A binder for this site on the STAS/SEC14 domain-containing protein has to deal with grease and charge side by side. Leucines from helix and strand lie among arginines, aspartates and a histidine, and covering the nonpolar surface risks taking water away from polar groups that then need new partners.

The target sequence: MIDPYFKLTVDEPQKLVTMRFKGAQSSQYYTERIINAYGLIDRPWLYRRLMDYRNCETSMSFPDVERMAVYWADLTRGQNSLHYVAILATDALTRARTSTYSHLFPNQDIHTFTELHDALDWLLAMPVSQASQV

The starting binder, a 118-residue nanobody: QVQLQESGGGLVQAGGSLRLSCAASAAIIRYFDMGWYRQAPGKERAAAAAASGGLPAAAADSVKGRFTISRDNAKNTVYLQMNSLKPEDTAVYYCAAIYQSDEGDEYWGQGTQVTVSS

Predicted starting complex, target first:
């Protein structure tokens, strides 16, 4: 079923996940889509990730950001790798909130961008997480 | 910043061949649909050839079988091979990169002149 508010794409050779958000659905709606997307990806901590909020009118609520942080921490328990995340947003407030909330994700290196190609070029230059021998 | 840079244009006799190049970043080459467009004097810009992540879909009937688009991901370059050139192929040729979403991401080069003499 096609979702008009959320699109997931996965570039397996490059280990790049892209999530694109559109419209004005609730913060919980988008949070559930993010969590469900991780359920579709085997070992999502091995991927670099683009989060494209440029056409999303909804601000993620702090409780939902905390819920995502708890989810990610549980998912990555025992993993010793840095996860690279590009946030694509055009408004300054969204970029400022990203900086404010980044401390909730200590195993993520989160950068903001306004142009799609800059975000993708940055992600492609970052290392993919190495699978542990454990 | 310069995202797309065309080269390879020039003057060529009718029946001749020319190869255009478009240099781009690795991200653009990998994730965008690349295409070549042309604009003759007094005309609207029109597709000459396009490559999606799948098969080329947008070659104009007037150039079908004569123009071929290709990619070299190792060189971050898209090519337009133009064969059997005709005077009506005279135009400024543009490389364009269009992301396969409805988000409207597109980038255009500055264009390269192709002139086909009789």
């Amino acid at each position: 079923m096609i979702d008009p508010y959320f699109k997931l794409t996965v570039d397996e050779p490059q280990k790049l996940v892209t999530m694109r958000f559109k419209g004005a659905q609730s913060s919980q709606y988008y949070t559930e889509r993010i969590i469900n997307a991780y359920g579709l990806i085997d070992r999502p901590w091995l991927y670099r990730r683009l989060m494209d909020y440029r056409n999303c009118e909804t601000s993620m609520s702090f409780p939902d950001v905390e819920r995502m942080a708890v989810y990610w921490a549980d998912l990555t328990r025992g993993q010793n790798s840095l996860h690279y995340v590009a946030i694509l947003a055009t408004d300054a407030l969204t970029r400022a909130r990203t900086s404010t909330y980044s401390h909730l994700f200590p195993n993520q290196d989160i950068h903001t961008f306004t142009e799609l190609h800059d975000a993708l070029d940055w992600l492609l230059a970052m290392p993919v997480s190495q699978a542990s021998q454990v | 910043q310069v995202q797309l840079q065309e080269s390879g244009g020039g003057l060529v006799q009718a029946g001749g061949s020319l190869r255009l190049s478009c240099a781009a970043s690795a991200a653009i080459i990998r994730y965008f649909d690349m295409g070549w467009y042309r604009q003759a004097p007094g005309k609207e810009r029109a597709a000459a050839a396009a490559a999606s992540g799948g098969l080329p879909a947008a070659a104009a009937d007037s150039v079908k079988g004569r123009f071929t688009i290709s990619r070299d991901n190792a060189k971050n370059t898209v090519y337009l091979q133009m064969n059997s050139l005709k005077p009506e192929d005279t135009a400024v040729y543009y490389c364009a990169a269009i992301y396969q979403s409805d988000e409207g991401d597109e980038y255009w080069g500055q264009g390269t002149q192709v002139t086909v003499s009789s």

None of these binders has been made or tested, so every structure and binding effect is a prediction. Numbering runs sequentially along each chain and follows no antibody scheme. Each round mutates the best design so far, called the parent, mostly in the binding loops CDR1 and CDR3.

## Round 1: Y31F/E103Q

In CDR1, Y31 hydrogen-bonds to target D11 and lies against target L16, L120 and L124. In CDR3, E103 forms a salt bridge with target R20 and a hydrogen bond with target N55. The Y31F/E103Q variant should bind more tightly than the start, and it becomes the parent.

F31 keeps the leucines and adds target Q14, while Q103 only grazes the target. Binder R30 trades its salt bridge with target D11 for a hydrogen bond to target Q14, and binder F32 reaches target L120. Better nonpolar packing may outweigh the lost polar bonds.

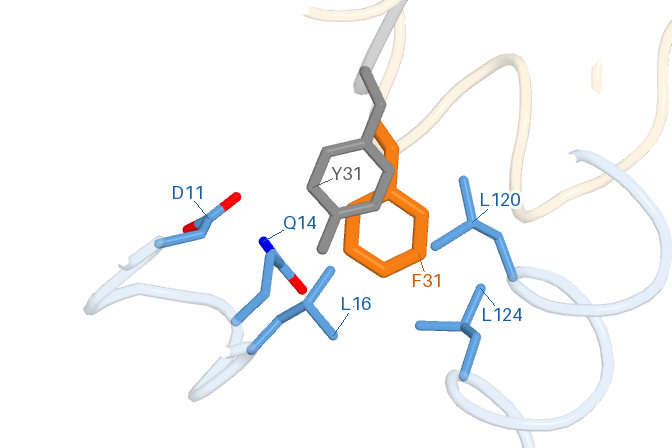
Y31F beside target D11, Q14, L16, L120 and L124, with the old side chain gray, the new one orange and target residues blue. Throughout, dashed lines are the polar contacts of just the one model drawn; the text counts only contacts that most of the models share.

## Round 2: Y99L/Q103L

Y99 hydrogen-bonds to target T18 and rests against target R20, L116 and L120, while Q103 skims target R20 and K22. The computed result is much weaker binding, so the parent stays.

The variant has no reliable placement on the target. Since Q103 contributes little contact, losing the aromatic ring at 99 is the likelier cause.

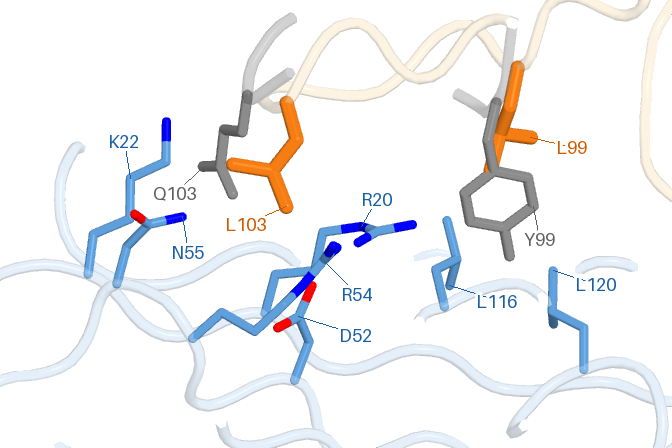
Y99L/Q103L with target R20, K22, L116 and L120.

## Round 3: F31Y/Q100G/S101G/Q103E

F31 sits among the target's leucines, Q100 and Q103 brush the area around target R20, and S101 has no lasting contact. Compared with the parent, this set is predicted to reduce affinity sharply, and it is dropped.

No clear binding geometry emerges. The set undoes round 1 and adds glycines that may loosen CDR3, and these effects cannot be separated.

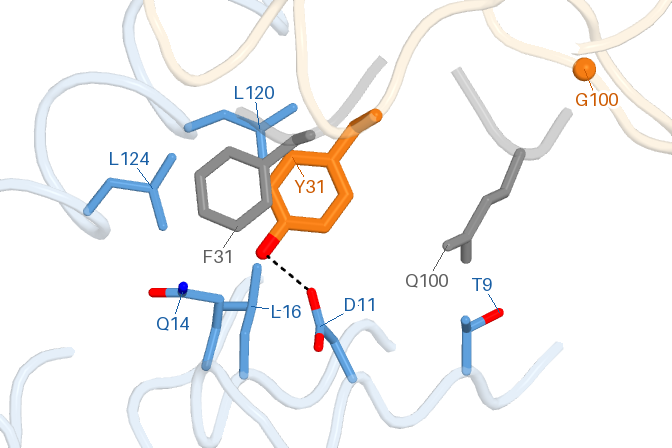
F31Y and Q100G with target T9, D11, L16, L120 and L124.

## Round 4: I28R/D105N

I28 leans on target H117. D105 forms salt bridges with target R20 and R54 and touches target L116, though it lies near the like-charged target D52. Against the parent, the prediction is far worse, and neither mutation is kept.

The bound arrangement is uncertain. Asparagine has aspartate's shape without its charge, so lost attraction to the arginines is plausible, though R28 could also interfere.

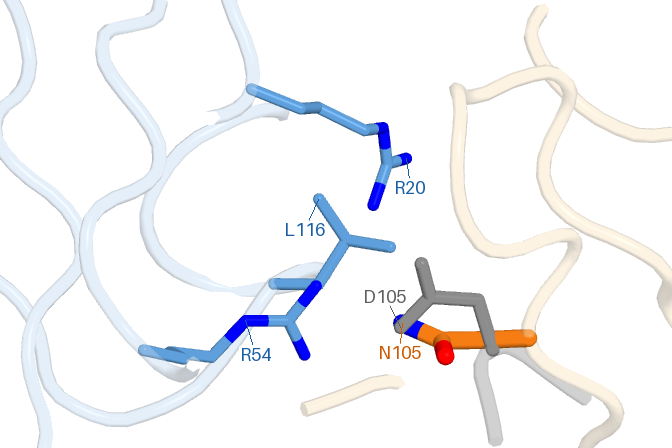
D105N, overlaid on the parent's pose, with target R20, R54 and L116.

## Round 5: R30H/F31Y

R30 hydrogen-bonds to target Q14 and touches target L124, both of which F31 also contacts. The R30H/F31Y variant should bind less tightly than the parent, which stays.

Its contacts cannot be assigned reliably. Histidine lacks arginine's reach, and a tyrosine hydroxyl may be costly to bury beside leucines.

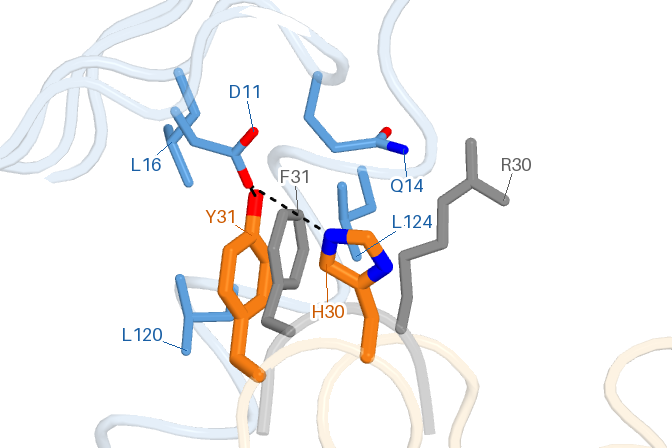
R30H/F31Y near target D11, Q14, L16, L120 and L124.

## Round 6: F31N/Y107G

F31 covers target L16, L120 and L124, while Y107 lies against target H117 and hydrogen-bonds to its side chain and backbone. Modelling gives much weaker binding, and the pair is discarded.

The variant finds no convincing fit. Both mutations remove an aromatic ring, probably stripping packing from CDR1 and CDR3 at once.

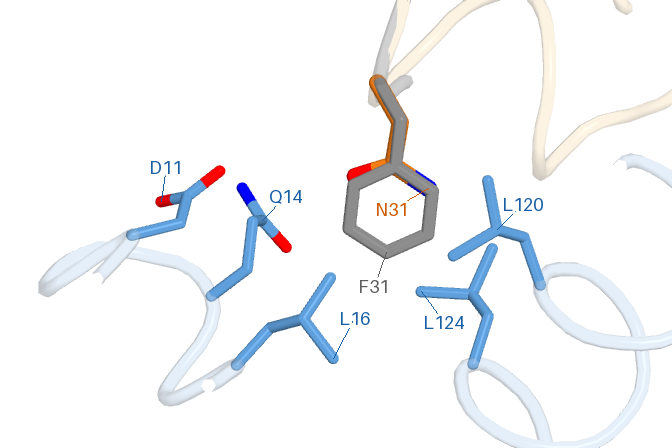
F31N, overlaid on the parent's pose, with target Q14, L16, L120 and L124.

## Round 7: Y99W/G104E

Y99 spans target T18, R20, L116 and L120, and G104 has no regular partner. Relative to the parent, Y99W/G104E is predicted to enhance affinity, and both mutations carry forward.

W99 gives up the hydrogen bond to target T18 but touches target L50 along with L116 and L120. E104 only grazes target N55. Elsewhere, binder D102 pairs with target R20, while binder S25 and A27 lose their hydrogen bonds to target D121. The larger ring plausibly covers the leucines better, although it is not tried alone.

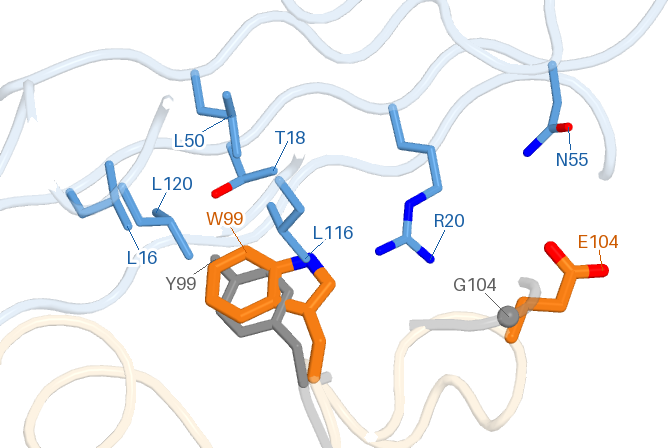
Y99W/G104E with target T18, L50, N55, L116 and L120.

## Round 8: R30N/Q100Y

R30 reaches target Q14 and L124, and Q100 now rests on target T9. This pair comes out far worse than the parent in predicted binding and is set aside.

There is no trustworthy structure to inspect. Asparagine may be too short at 30, or tyrosine too bulky against the target's strand.

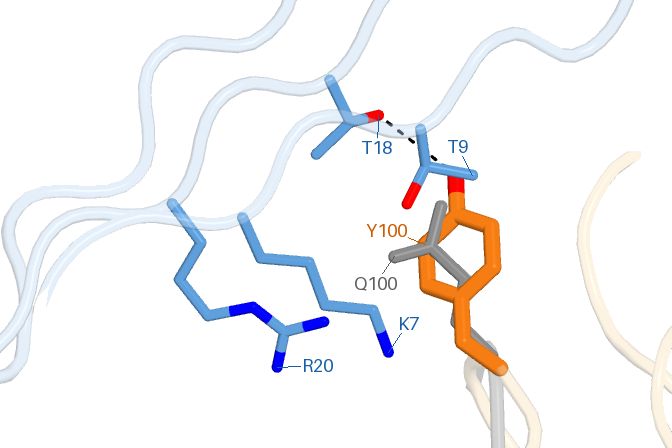
Q100Y beside target K7, T9, T18 and R20.

## Round 9: F31V/F32G

F31 contacts target Q14, L16, L120 and L124, and F32 covers target L116 and L120. The F31V/F32G variant should bind far less tightly, leaving the parent in place.

V31 merely skims the surface, and G32 makes no stable contact. Binder W99 picks up target T18, but that apparently cannot make up for uncovering the leucines.

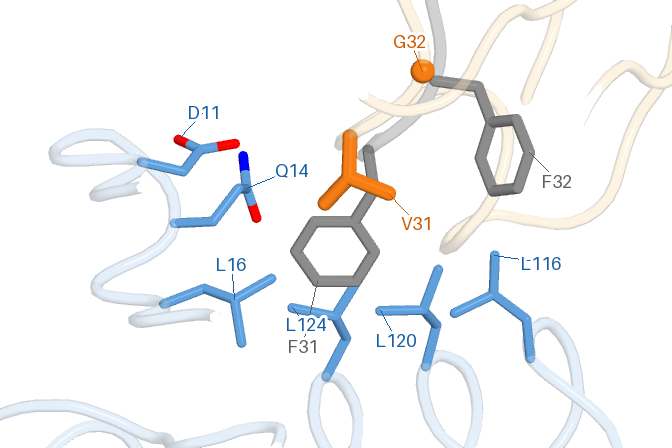
F31V/F32G with target L16, L116, L120 and L124.

## Round 10: R30Y/D102G

R30 hydrogen-bonds to target Q14, and D102 forms a salt bridge with target R20. Computed binding is much weaker, so neither mutation survives.

The complex is poorly defined. A rigid ring may be unable to mimic arginine's flexible reach, and glycine removes the side chain that meets target R20.

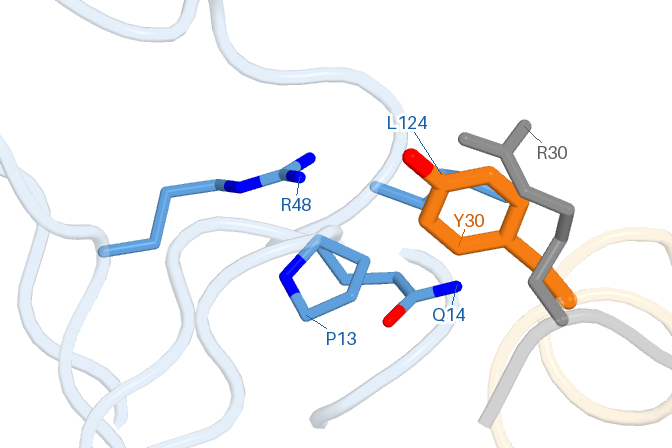
R30Y near target P13, Q14, R48 and L124.

## Round 11: E104P/Y107F

E104 lightly brushes target N55, and Y107 hydrogen-bonds to target H117. Compared with the parent, E104P/Y107F is predicted to reduce affinity greatly, and it is dropped.

No dependable pose results. Phenylalanine lacks the hydroxyl that tyrosine uses for hydrogen bonding, while proline restricts the backbone. Either could be responsible.

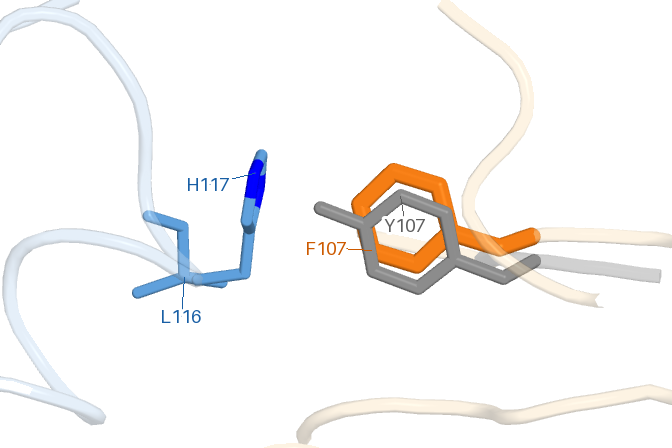
Y107F beside target L116 and H117.

## Round 12: R30Y/W99A

R30 meets target Q14 and L124, while W99 lies across target L50, L116 and L120. The prediction puts this pair far below the parent, which stays.

The variant's position is unresolved. Alanine probably leaves a gap over the leucines, but R30Y also features in round 10's loss and may share the blame.

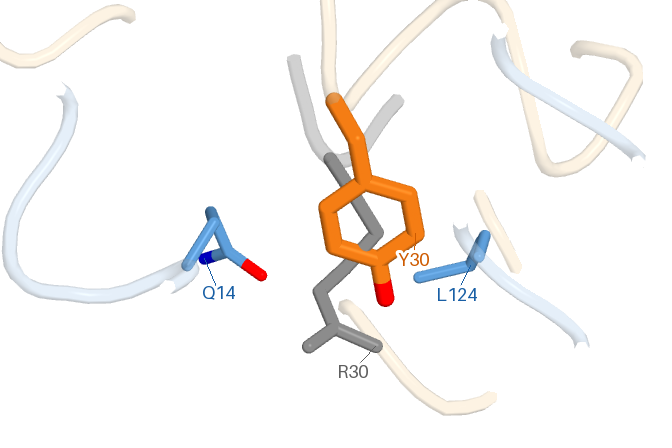
R30Y, overlaid on the parent's pose, with target Q14 and L124.

## Round 13: D105G/Y107R

D105 pairs with target R20 and R54, and Y107 hydrogen-bonds to target H117. The D105G/Y107R variant should bind much less tightly than the parent and is discarded.

New contacts cannot be read with confidence. Removing an acid and adding a base probably suits the target's arginines poorly, as in round 4.

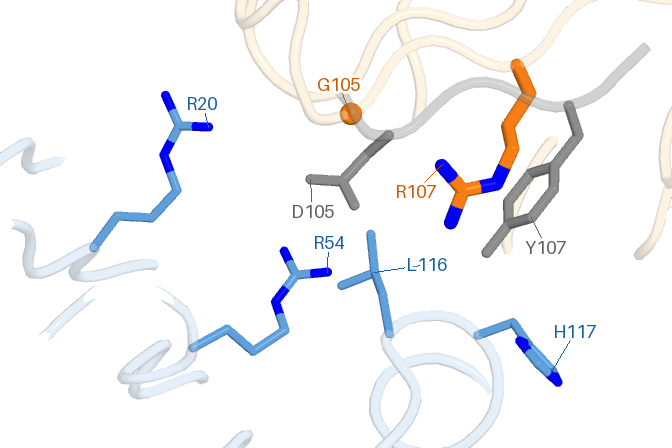
D105G/Y107R with target R20, R54, L116 and H117.

## Round 14: S101G/D102Y/Q103P/E106R

Of these CDR3 residues, only D102 steadily engages the target, through its salt bridge to R20. The calculation gives tighter binding, making this the new parent.

Y102 lies against target R20, and binder E104 takes over the salt bridge. The arginine thus gets both a ring and a countercharge, which may explain the gain. G101, P103 and R106 make no lasting contact but could influence loop shape.

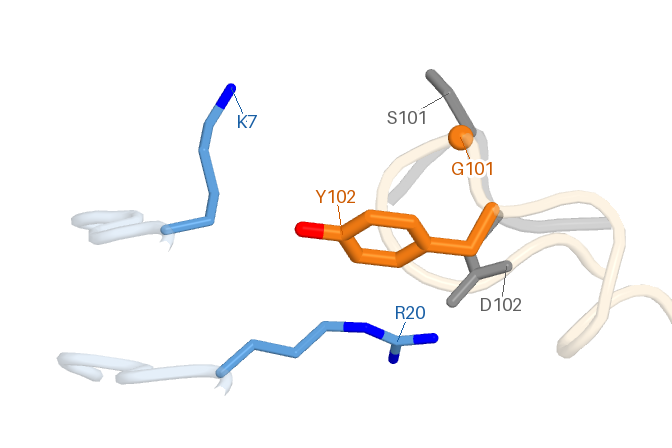
D102Y and S101G with target K7 and R20.

## Round 15: F32L/G53P/W99F/Y102D

F32 and W99 both touch target L116 and L120, Y102 rests on target R20, and G53 in CDR2 has no steady partner. Relative to the parent, the set is predicted to cut affinity steeply, and it is not kept.

L32 only grazes target L120, and P53 brushes target D11. F99 still reaches the leucines, while D102 pairs with target R20 as binder E104 loses that bridge. Thinner packing at 32 is one reasonable suspect among several.

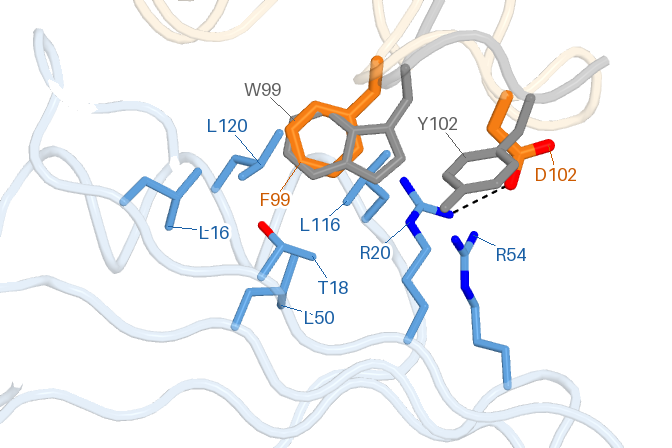
W99F and Y102D with target R20, L50, L116 and L120.

## Round 16: I28L/I98D

Neither I28 nor I98 holds a steady contact with the target in this parent. The pair comes out ahead in predicted binding and is carried forward.

L28 just reaches target H117, and D98 has no stable target partner. Binder Q3 and Y107 regain contacts with target H117, while binder Q1 loses its backbone hydrogen bond there. The benefit may be indirect, through better seating around the histidine.

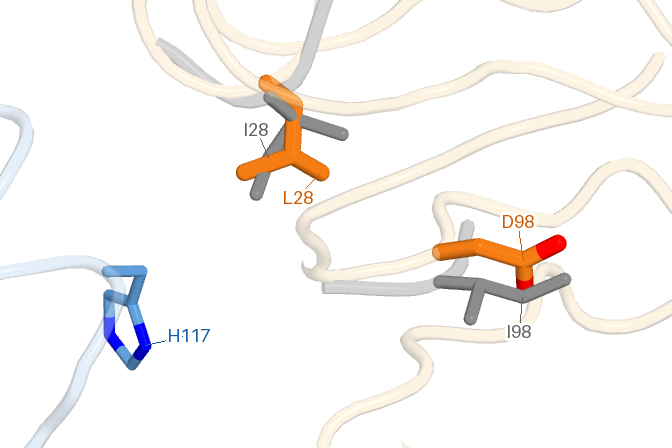
I28L/I98D with target H117.

## Round 17: I29F/A58K

I29 in CDR1 and A58 in CDR2 both lack a lasting target contact. The I29F/A58K variant should bind more tightly than the parent and replaces it.

Neither new side chain engages the target, so the contacts do not explain the gain.

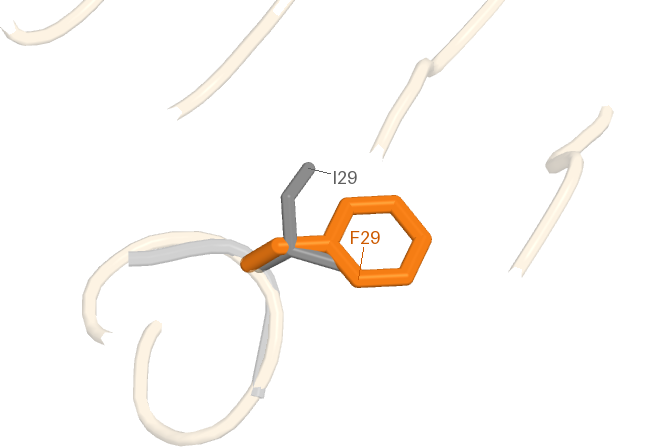
I29F, with no target residue close enough to draw.

## Round 18: F31A/F32L

Together, F31 and F32 cover target Q14, L16, L116, L120 and L124. Computed binding is far weaker, and the parent stays.

A31 retains only target L120, which L32 scarcely reaches. As in round 9, smaller nonpolar residues seem unable to cover the surface that the rings do.

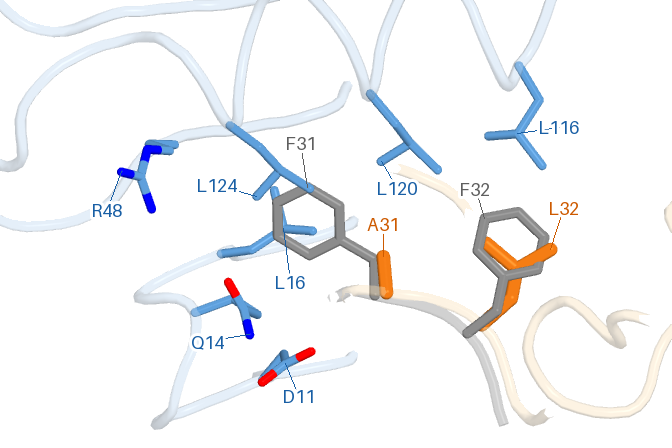
F31A/F32L with target Q14, L16, L116, L120 and L124.

## What this target wants

The best design is the one from round 17, predicted to bind far better than the start and with a confidently modelled interface. It carries I28L/I29F/Y31F/A58K/I98D/Y99W/S101G/D102Y/E103P/G104E/E106R.

Its sequence: QVQLQESGGGLVQAGGSLRLSCAASAALFRFFDMGWYRQAPGKERAAAAAASGGLPAKAADSVKGRFTISRDNAKNTVYLQMNSLKPEDTAVYYCAADWQGYPEDRYWGQGTQVTVSS

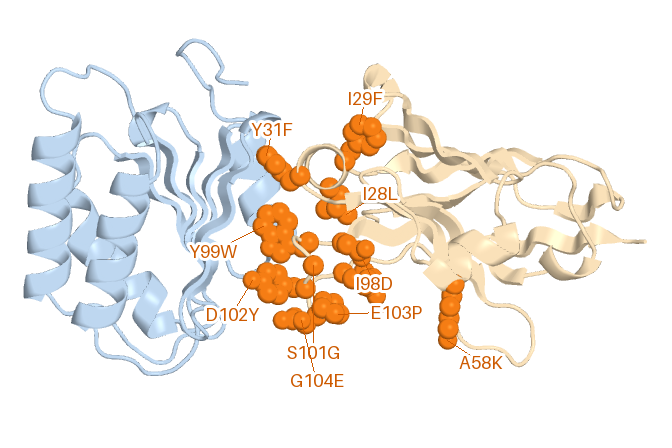
The whole final complex, with the target pale blue, the binder pale orange and side chains that differ from the start as orange spheres.

Every round changes several residues, so preferences at single positions are inferences. Most consistently, the predictions favor large aromatic side chains over the target's leucines: binder F31 on target L16, L120 and L124, binder F32 on target L116 and L120, and binder W99 extending to target L50.

Around that core, they favor matched polar partners. Acids at binder 104 and 105 meet target R20, with D105 also reaching target R54 and binder Y102 lying against target R20. Binder Y107 offers a ring and a hydroxyl to target H117. The long binder R30 reaches target Q14, and binder Q100 hydrogen-bonds to target T18.

The predictions disfavor variants that shrink the rings at binder 31, 32 or 99, make 31 polar, remove the charge at 105, or replace R30, Q100 or Y107. They leave more room for change at loop positions with little direct contact, provided the aromatic core and its polar neighbours stay in place.